Edits to a helical minibinder against a DUF2487 protein

The starting design is a 65-residue minibinder that rests its second and third helices against a DUF2487 domain-containing protein from Bacillaceae. All structures and binding outcomes described here are computed predictions, not measurements.

Target sequence: MQWNKQDLGQYLTAEEYIDTLLIPLVPISLATGEDMVKGAGQMETTNIFVKEMEKQYKGRIFLLPIYSYLSSPDLEAEAVRLNKWVENACQRPFRHVFFFTFDHQWKKQERLLSGNLLWLPSIKADDIQSKETKAVVNDQVSQLTELIKSYW

Starting design: SELEREIAELEAEVERLKAAGGPEAAEMVEEGEVALEEAKSSPHPKHGKIYLNFYRNYLALRARQ

Predicted starting complex, target first:
Amino acid sequence: MQWNKQDLGQYLTAEEYIDTLLIPLVPISLATGEDMVKGAGQMETTNIFVKEMEKQYKGRIFLLPIYSYLSSPDLEAEAVRLNKWVENACQRPFRHVFFFTFDHQWKKQERLLSGNLLWLPSIKADDIQSKETKAVVNDQVSQLTELIKSYW
Amino acid sequence: SELEREIAELEAEVERLKAAGGPEAAEMVEEGEVALEEAKSSPHPKHGKIYLNFYRNYLALRARQ
Repeated sequence: MQWNKQDLGQYLTAEEYIDTLLIPLVPISLATGEDMVKGAGQMETTNIFVKEMEKQYKGRIFLLPIYSYLSSPDLEAEAVRLNKWVENACQRPFRHVFFFTFDHQWKKQERLLSGNLLWLPSIKADDIQSKETKAVVNDQVSQLTELIKSYW
Repeated sequence: SELEREIAELEAEVERLKAAGGPEAAEMVEEGEVALEEAKSSPHPKHGKIYLNFYRNYLALRARQ
């Protein structure tokens, strides 16, 4: 299920079956033009991964829109906000909460999050276009869903 | 164990990257150290192997540059 009116209509009829919340996390920096292009590429790659993860487990994963935040060496404030989102989500019958990110700063501060962090090393956006890169991405998505499945 | 062997191989690769130096190598070292720590600390050997595979794929994609 994704965040749109059509999917929400289906979700609200079968909430108990869609028990896994997936929250993508993407940092933004406006410090330089290079940082802006790199961050936009990371957002595009993140969308590819999380949409494919949701597609592989259609009917169990609820994918939220990307949570965007200012790139920082300290994400404590963002963790506080994300944990409030998790508290709000507890009003629904979610059993599992996952965060997905390429931002290794979240891996360093993982214990601040009220959920399970799925982290990957960063992939350049221009690498995502080749056939060989798509095969690697599909394999990585399969391994990410194996991680999620181990909590079920 | 196979996981311990795989960890040792990637630790050696990270050490080669540290020795090579430069901003690109430093970035790859940082990503590798995160992946290796996750693999070592994971209570599930299958999870550890998955994180090592993520780093191997990352290195392979970087080598195409």

The binder's second helix lies across the target's His104, Lys107 and Trp119. Its third helix runs along a target helix bearing Val136, Gln140, Gln143 and Leu147, and also reaches the neighbouring strand and loop, from Trp119 to Lys124. Below, residues numbered above 100 belong to the target and the others to the binder.

The first mutant changes tyrosine 51 to methionine and phenylalanine 54 to serine, and it is expected to be a weaker binder than the starting design. Both positions are on the third helix. Tyr51 lies against the target's Trp119 and Leu147, while Phe54 sits among Leu120, Gln140, Gln143, Leu144 and Leu147. The mutant cannot be placed reliably on the target. Removing both rings probably strips away much nonpolar contact, though their shares cannot be separated.

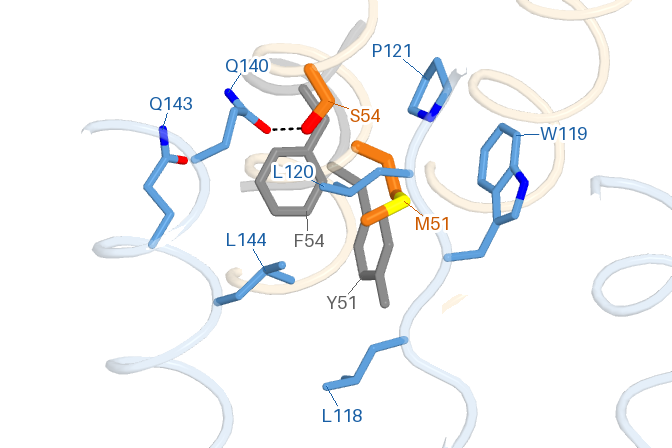
Tyrosine 51 to methionine and phenylalanine 54 to serine near the target's Trp119, Leu120 and Gln143, with old side chains gray, new ones orange and target residues blue. Throughout, dashed lines are the polar contacts of just the one model drawn; the discussion ignores those that don't recur across predictions.

Changing glutamate 30 to leucine, on the second helix, leaves the expected binding about the same. Glu30 rests against the target's His104, hydrogen bonds to it and forms a salt bridge with Lys108. Leucine keeps only the packing on His104, which suggests that the polar contacts are replaceable. The starting design stays in place.

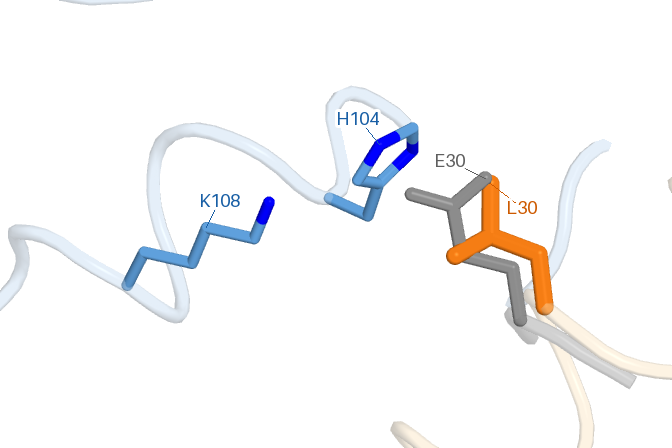
Glutamate 30 to leucine beside the target's His104 and Lys108.

With leucine 61 to methionine and glutamine 65 to methionine, the mutant is again expected to bind about as well. Met61 retains leucine's contacts with the target's Thr133 and Val136 but loses Ile123. At the chain's end, Met65 trades a hydrogen bond to Asp127 for packing against Lys124. This edge seems to tolerate such exchanges, and neither edit is kept.

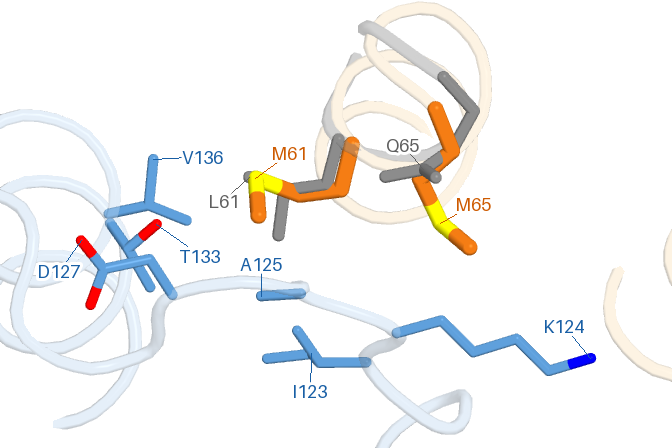
Leucine 61 to methionine and glutamine 65 to methionine near the target's Ile123, Lys124, Asp127 and Val136.

Phenylalanine 54 to lysine, made alone, is expected to give a much weaker binder. No dependable binding arrangement emerges. The ring normally nestles against the target's Leu120 and Leu144, and a lysine there would have to give up water around its charge while filling the space less well. That is the likely penalty.

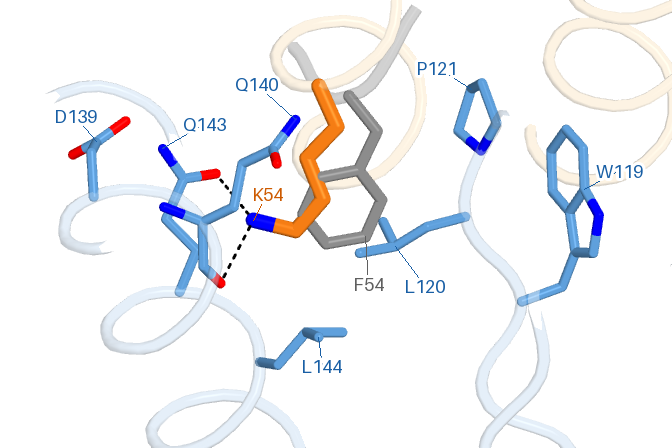
Phenylalanine 54 to lysine among the target's Leu120, Gln140, Gln143 and Leu144.

A mutant carrying tyrosine 55 to tryptophan is expected to be a weaker binder. Tyr55, on the third helix, only grazes the target's Pro121, yet with the larger ring the binder's position becomes uncertain. So slight a contact does not explain the result.

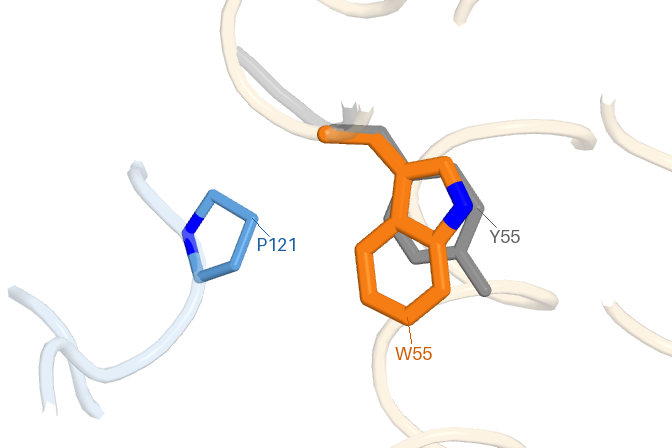
Tyrosine 55 to tryptophan near the target's Pro121.

Together, valine 34 to threonine and arginine 62 to methionine make no clear difference to expected binding. Threonine, branched like valine, keeps the second helix against the target's Lys107 and Trp119 and also meets His104. Arg62 sits near the like-charged Lys124, whereas neutral methionine packs against it. Both changes look reasonable, but the pair brings no gain and is set aside.

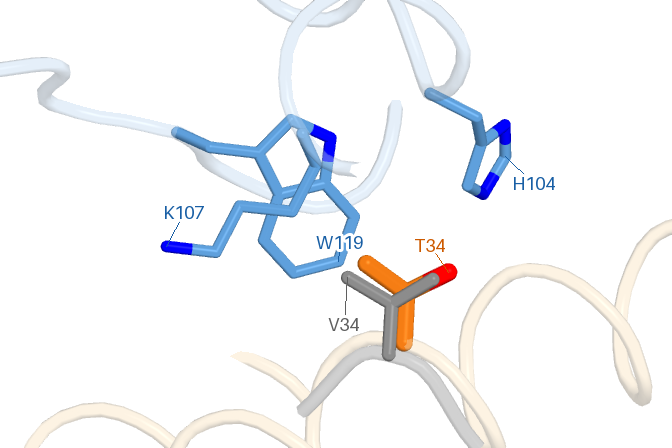
Valine 34 to threonine beside the target's His104, Lys107 and Trp119.

When the edit is tyrosine 55 to alanine, a weaker binder is expected, again without a reliable placement. Since both a larger and a smaller side chain do worse, tyrosine may help hold the binder's own helices in shape. Its faint contact with the target's Pro121 cannot establish this.

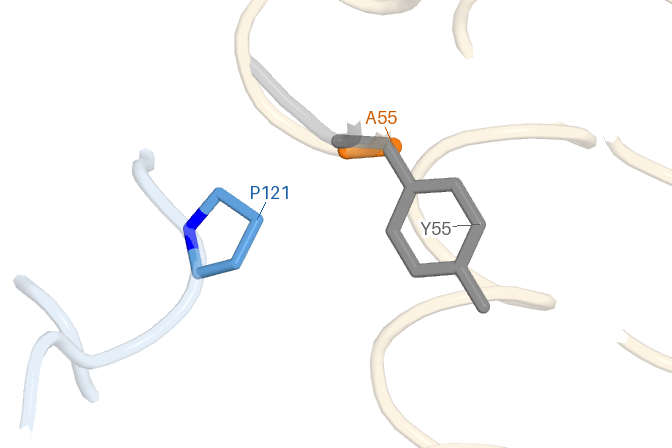
Tyrosine 55 to alanine near the target's Pro121.

Asparagine 57 to glutamine yields a mutant that is expected to be a stronger binder. Asn57, on the third helix, lies against the target's Val136 and Gln140. Glutamine preserves that packing and adds hydrogen bonds to Asp139 and Gln140, presumably because its extra carbon brings the amide within reach. Elsewhere, Arg64 gains a salt bridge with Glu132, while Phe54 loses touch with Leu147. This becomes the best design so far, and Gln57 is carried forward.

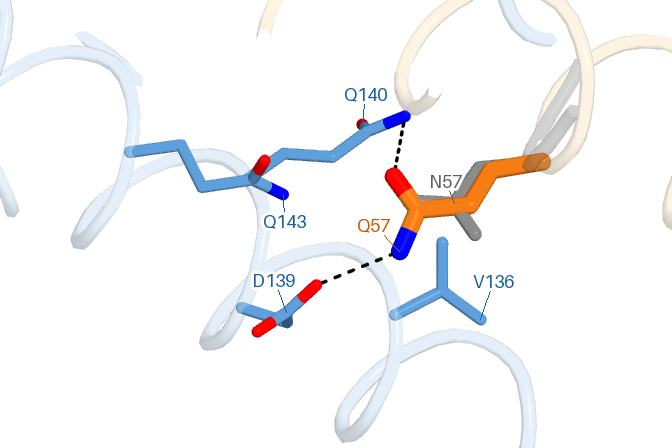
Asparagine 57 to glutamine near the target's Val136, Asp139 and Gln140.

Against that design, glutamate 31 to alanine is expected to make a weaker binder. From the second helix, Glu31 packs against the target's Pro121 and hydrogen bonds to His104 and the backbone of Ser122. Alanine only brushes Trp119 and Pro121, and the binder's Ala35 and Tyr51 also lose their packing on Trp119. The longer side chain appears to help seat the binder over this strand and loop.

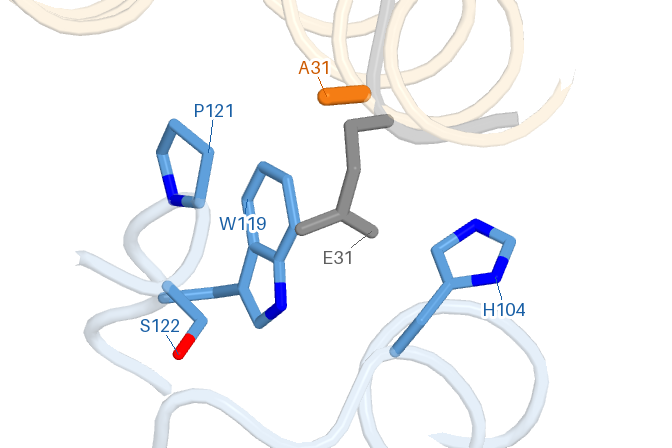
Glutamate 31 to alanine near the target's His104, Trp119, Pro121 and Ser122.

The next mutant combines histidine 47 to valine with phenylalanine 54 to leucine, and is expected to be a much weaker binder. His47, early in the third helix, touches the target's Leu147 and Ser150 and hydrogen bonds to the serine. Valine keeps only Leu147. Leu54 still meets Leu120, Gln140 and Gln143 but no longer reaches Leu144, and nearby Asn53 loses its hold on Gln143. Both replacements are nonpolar, so the pair suggests that hydrophobicity cannot stand in for reach and shape.

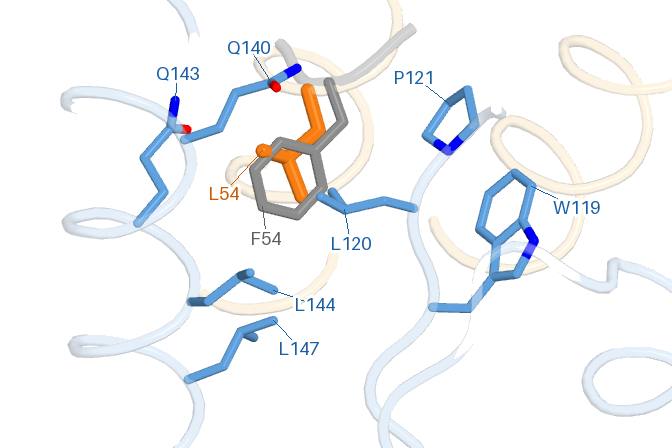
Phenylalanine 54 to leucine among the target's Leu120, Gln140, Gln143 and Leu144.

Glutamate 30 to aspartate, paired with tyrosine 51 to methionine, is expected to produce a weaker binder. Aspartate keeps the charge but is shorter, and it makes no lasting contact where glutamate reached the target's His104 and Lys108. Met51 stays against Trp119 but does not span to Leu147 as tyrosine does. Either loss could account for the decline.

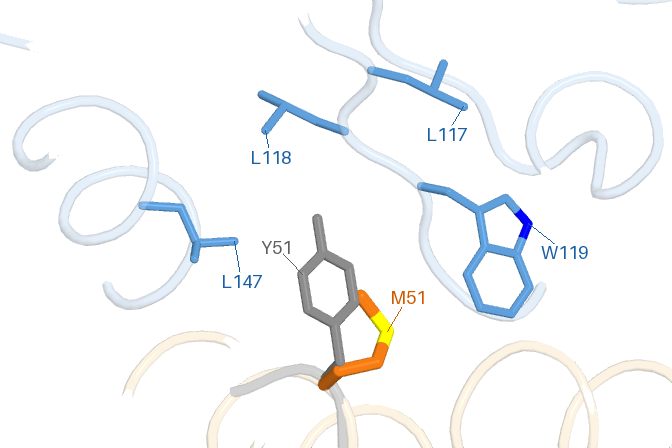
Tyrosine 51 to methionine near the target's Trp119 and Leu147.

Changing glutamate 37 to alanine and glutamate 38 to methionine gives what is expected to be a much stronger binder. On the second helix, Glu37 has no stable partner on the target, and alanine lightly touches Lys107. Glu38 forms a salt bridge with Lys107 but also lies near the negatively charged Glu110. Methionine removes that repulsion, keeps the packing on Lys107 and extends to Leu117 and Trp119.

The binder's Ser41 also gains a hydrogen bond to Lys107, although Glu30 loses its salt bridge and Glu31 its bond to His104. Covering the nonpolar strand plausibly outweighs these losses, but the edits are not tested singly. Both are kept in the new best design so far.

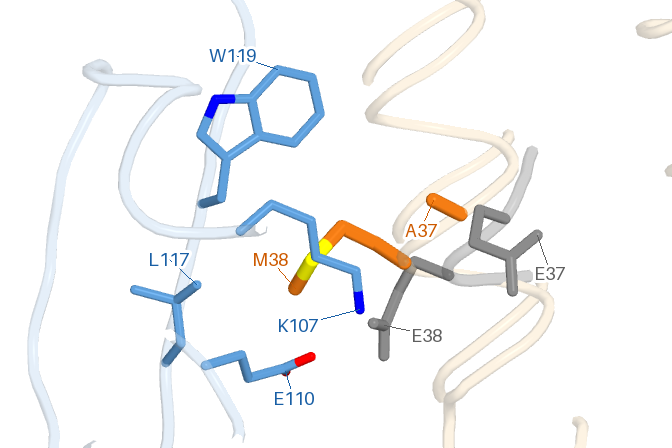
Glutamate 37 to alanine and glutamate 38 to methionine near the target's Lys107, Glu110, Leu117 and Trp119.

A mutant that takes methionine 38 back to glutamate and changes tyrosine 58 to aspartate is expected to be a far weaker binder. Glu38 recovers its salt bridge with the target's Lys107, but it gives up Leu117 and Trp119 and again lies near Glu110. On the third helix, Tyr58 rests on Pro121, whereas aspartate merely skims the loop from Ser122 to Lys124. Restored charge pairing evidently does not make up for the combined loss of packing.

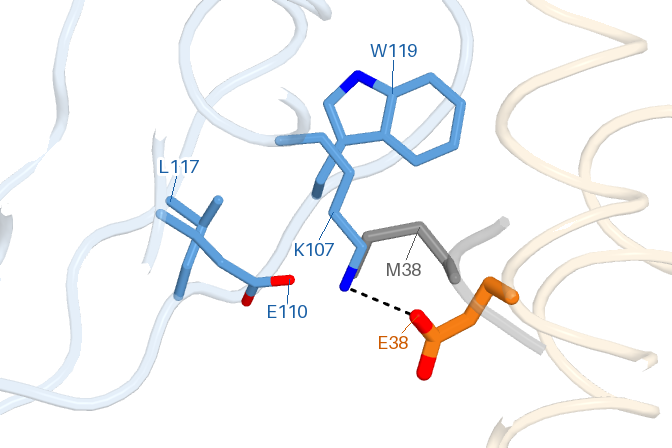
Methionine 38 to glutamate near the target's Lys107, Glu110, Leu117 and Trp119.

With glutamate 31 to glycine and histidine 47 to tyrosine, a much weaker binder is expected. Glycine loses the packing on the target's Pro121 and may also loosen the second helix. In the best design so far, His47 touches Leu147 and Tyr151 and hydrogen bonds to Ser150. Tyrosine lies against Glu146, Leu147 and Ser150 without that bond. The binder's Tyr51 also loses both Trp119 and a hydrogen bond to the backbone of Leu117, so the disturbance spreads beyond the edited positions.

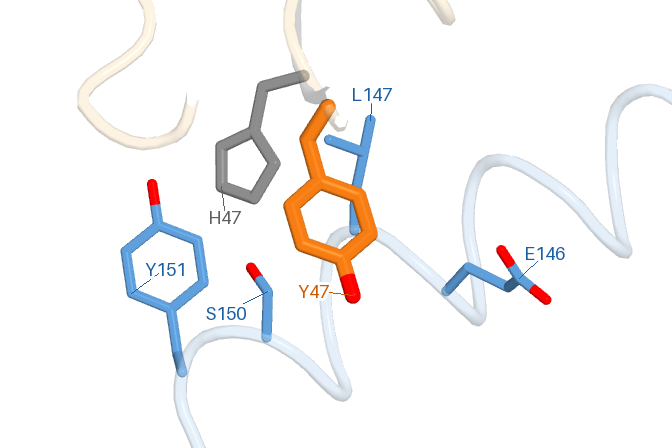
Histidine 47 to tyrosine near the target's Glu146, Leu147, Ser150 and Tyr151.

Tyrosine 55 to valine and arginine 64 to lysine together are expected to make a much weaker binder. Valine, like tyrosine, scarcely meets the target's Pro121. Arg64, at the end of the third helix, packs against Glu132 and forms a salt bridge, while the shorter lysine hardly reaches it. Contacts also shift farther away, with Met38 leaving Leu117. Since the other replacements of Tyr55 do worse alone, the lost salt bridge need not be the main cause.

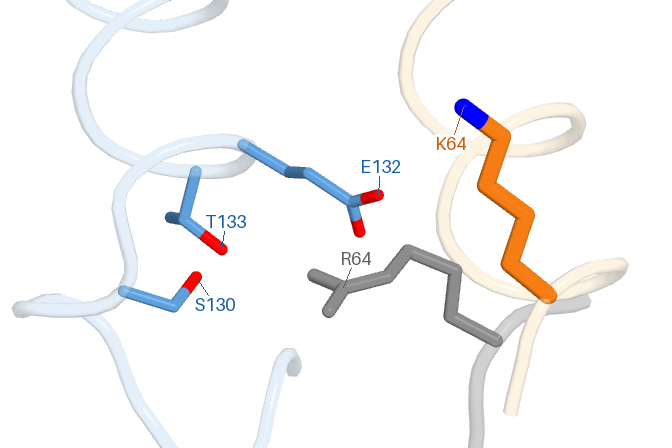
Arginine 64 to lysine near the target's Glu132.

The combination of histidine 47 to tryptophan and asparagine 53 to histidine is expected to be a weaker binder. Tryptophan covers the target's Leu147, Ser150 and Tyr151 but lacks the hydrogen bond to Ser150. His53 bonds to Asp139 in place of asparagine's partner, Gln143, and Phe54 slips off Pro121. Every replacement of His47 loses the serine bond, which hints that it matters, though each comes with another edit.

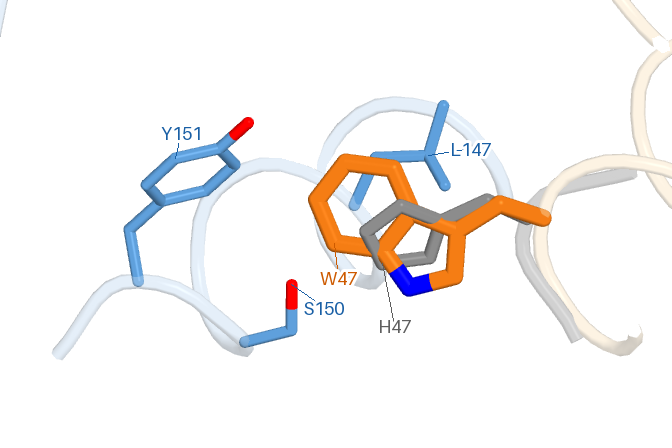
Histidine 47 to tryptophan near the target's Leu147, Ser150 and Tyr151.

Lysine 46 to arginine leaves expected binding essentially unchanged. Both side chains carry a positive charge and make only glancing contact with the target's Glu146 from the start of the third helix. Lysine is retained.

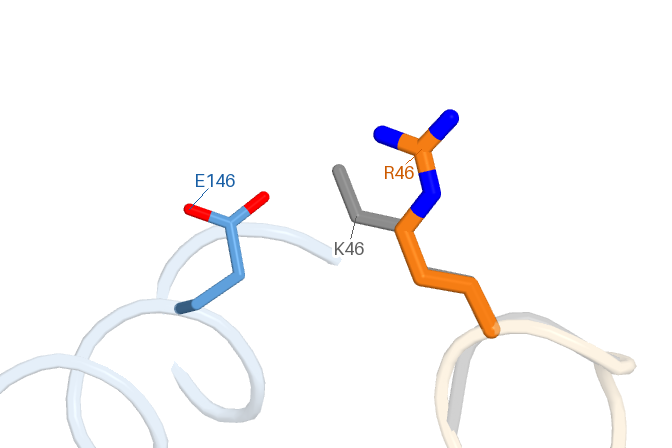
Lysine 46 to arginine near the target's Glu146.

A mutant with alanine 35 to tryptophan and glutamine 65 to glutamate is expected to be a far weaker binder, and it has no trustworthy placement on the target. Ala35 sits directly against the target's Trp119, where a bulky ring probably cannot fit. Gln65 hydrogen bonds to Asp127, which a glutamate would tend to repel. Crowding, repulsion or both could be responsible.

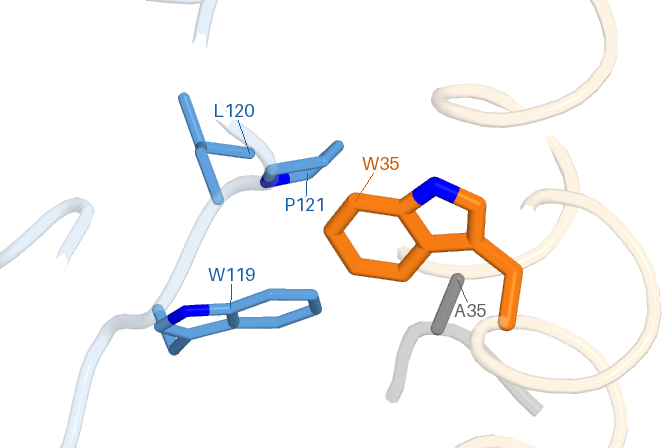
Alanine 35 to tryptophan beside the target's Trp119, Leu120 and Pro121.

Glutamate 30 to isoleucine, together with valine 34 to threonine, is expected to give a stronger binder. Isoleucine drops the hydrogen bond to the target's His104 but still packs against it, and threonine touches His104 and Trp119 just as valine does. The contacts do not explain the gain. Leucine at position 30 and the earlier pair containing Thr34 brought no change, so the benefit may depend on isoleucine's shape, on this pairing or on the edits adopted since. Both edits are kept.

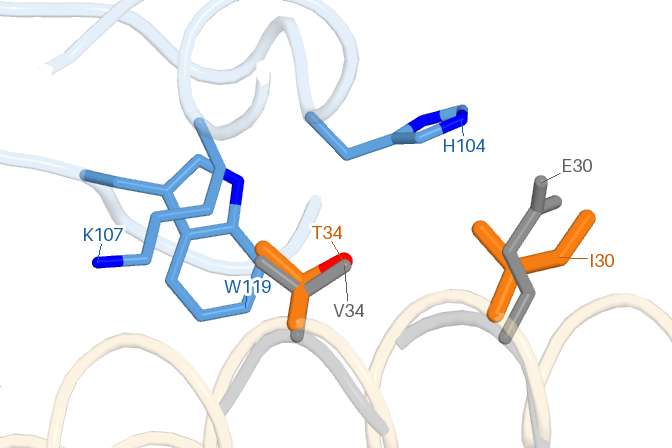
Glutamate 30 to isoleucine and valine 34 to threonine near the target's His104, Lys107 and Trp119.

This mutant is the best design overall. It differs from the start by Ile30, Thr34, Ala37, Met38 and Gln57, has a confidently modelled interface, and is expected to be a much stronger binder than the starting design.

Final design: SELEREIAELEAEVERLKAAGGPEAAEMVIEGETALAMAKSSPHPKHGKIYLNFYRQYLALRARQ

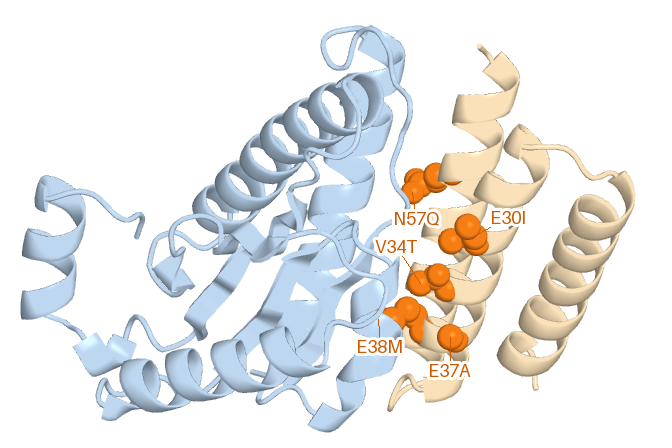
The final complex, with the target pale blue, the binder pale orange and side chains that differ from the start as orange spheres.

The predictions favor a binder that closely covers the target's strand and loop from Leu117 to Pro121. On the second helix, they favor methionine at 38 paired with alanine at 37, a small residue at 35, and branched, uncharged residues at 30 and 34 beside His104. Glu31 supplies the reach to Pro121 and Ser122. On the third helix, they favor aromatic rings at 51, 54 and 58, with the clearest evidence for Phe54, and tyrosine at 55 despite its slight contact.

Around this core, the predictions favor polar side chains that reach their partners: glutamine at 57 for Asp139 and Gln140 and, less certainly, histidine at 47 for Ser150, asparagine at 53 for Gln143 and arginine at 64 for Glu132. Positions 46, 61 and 62 appear more forgiving. The predictions argue against a charge at 54, trimming the side chain at 31 or replacing Tyr55, and, on evidence from paired edits, against bulk at 35 and acidic residues at 38 or 58.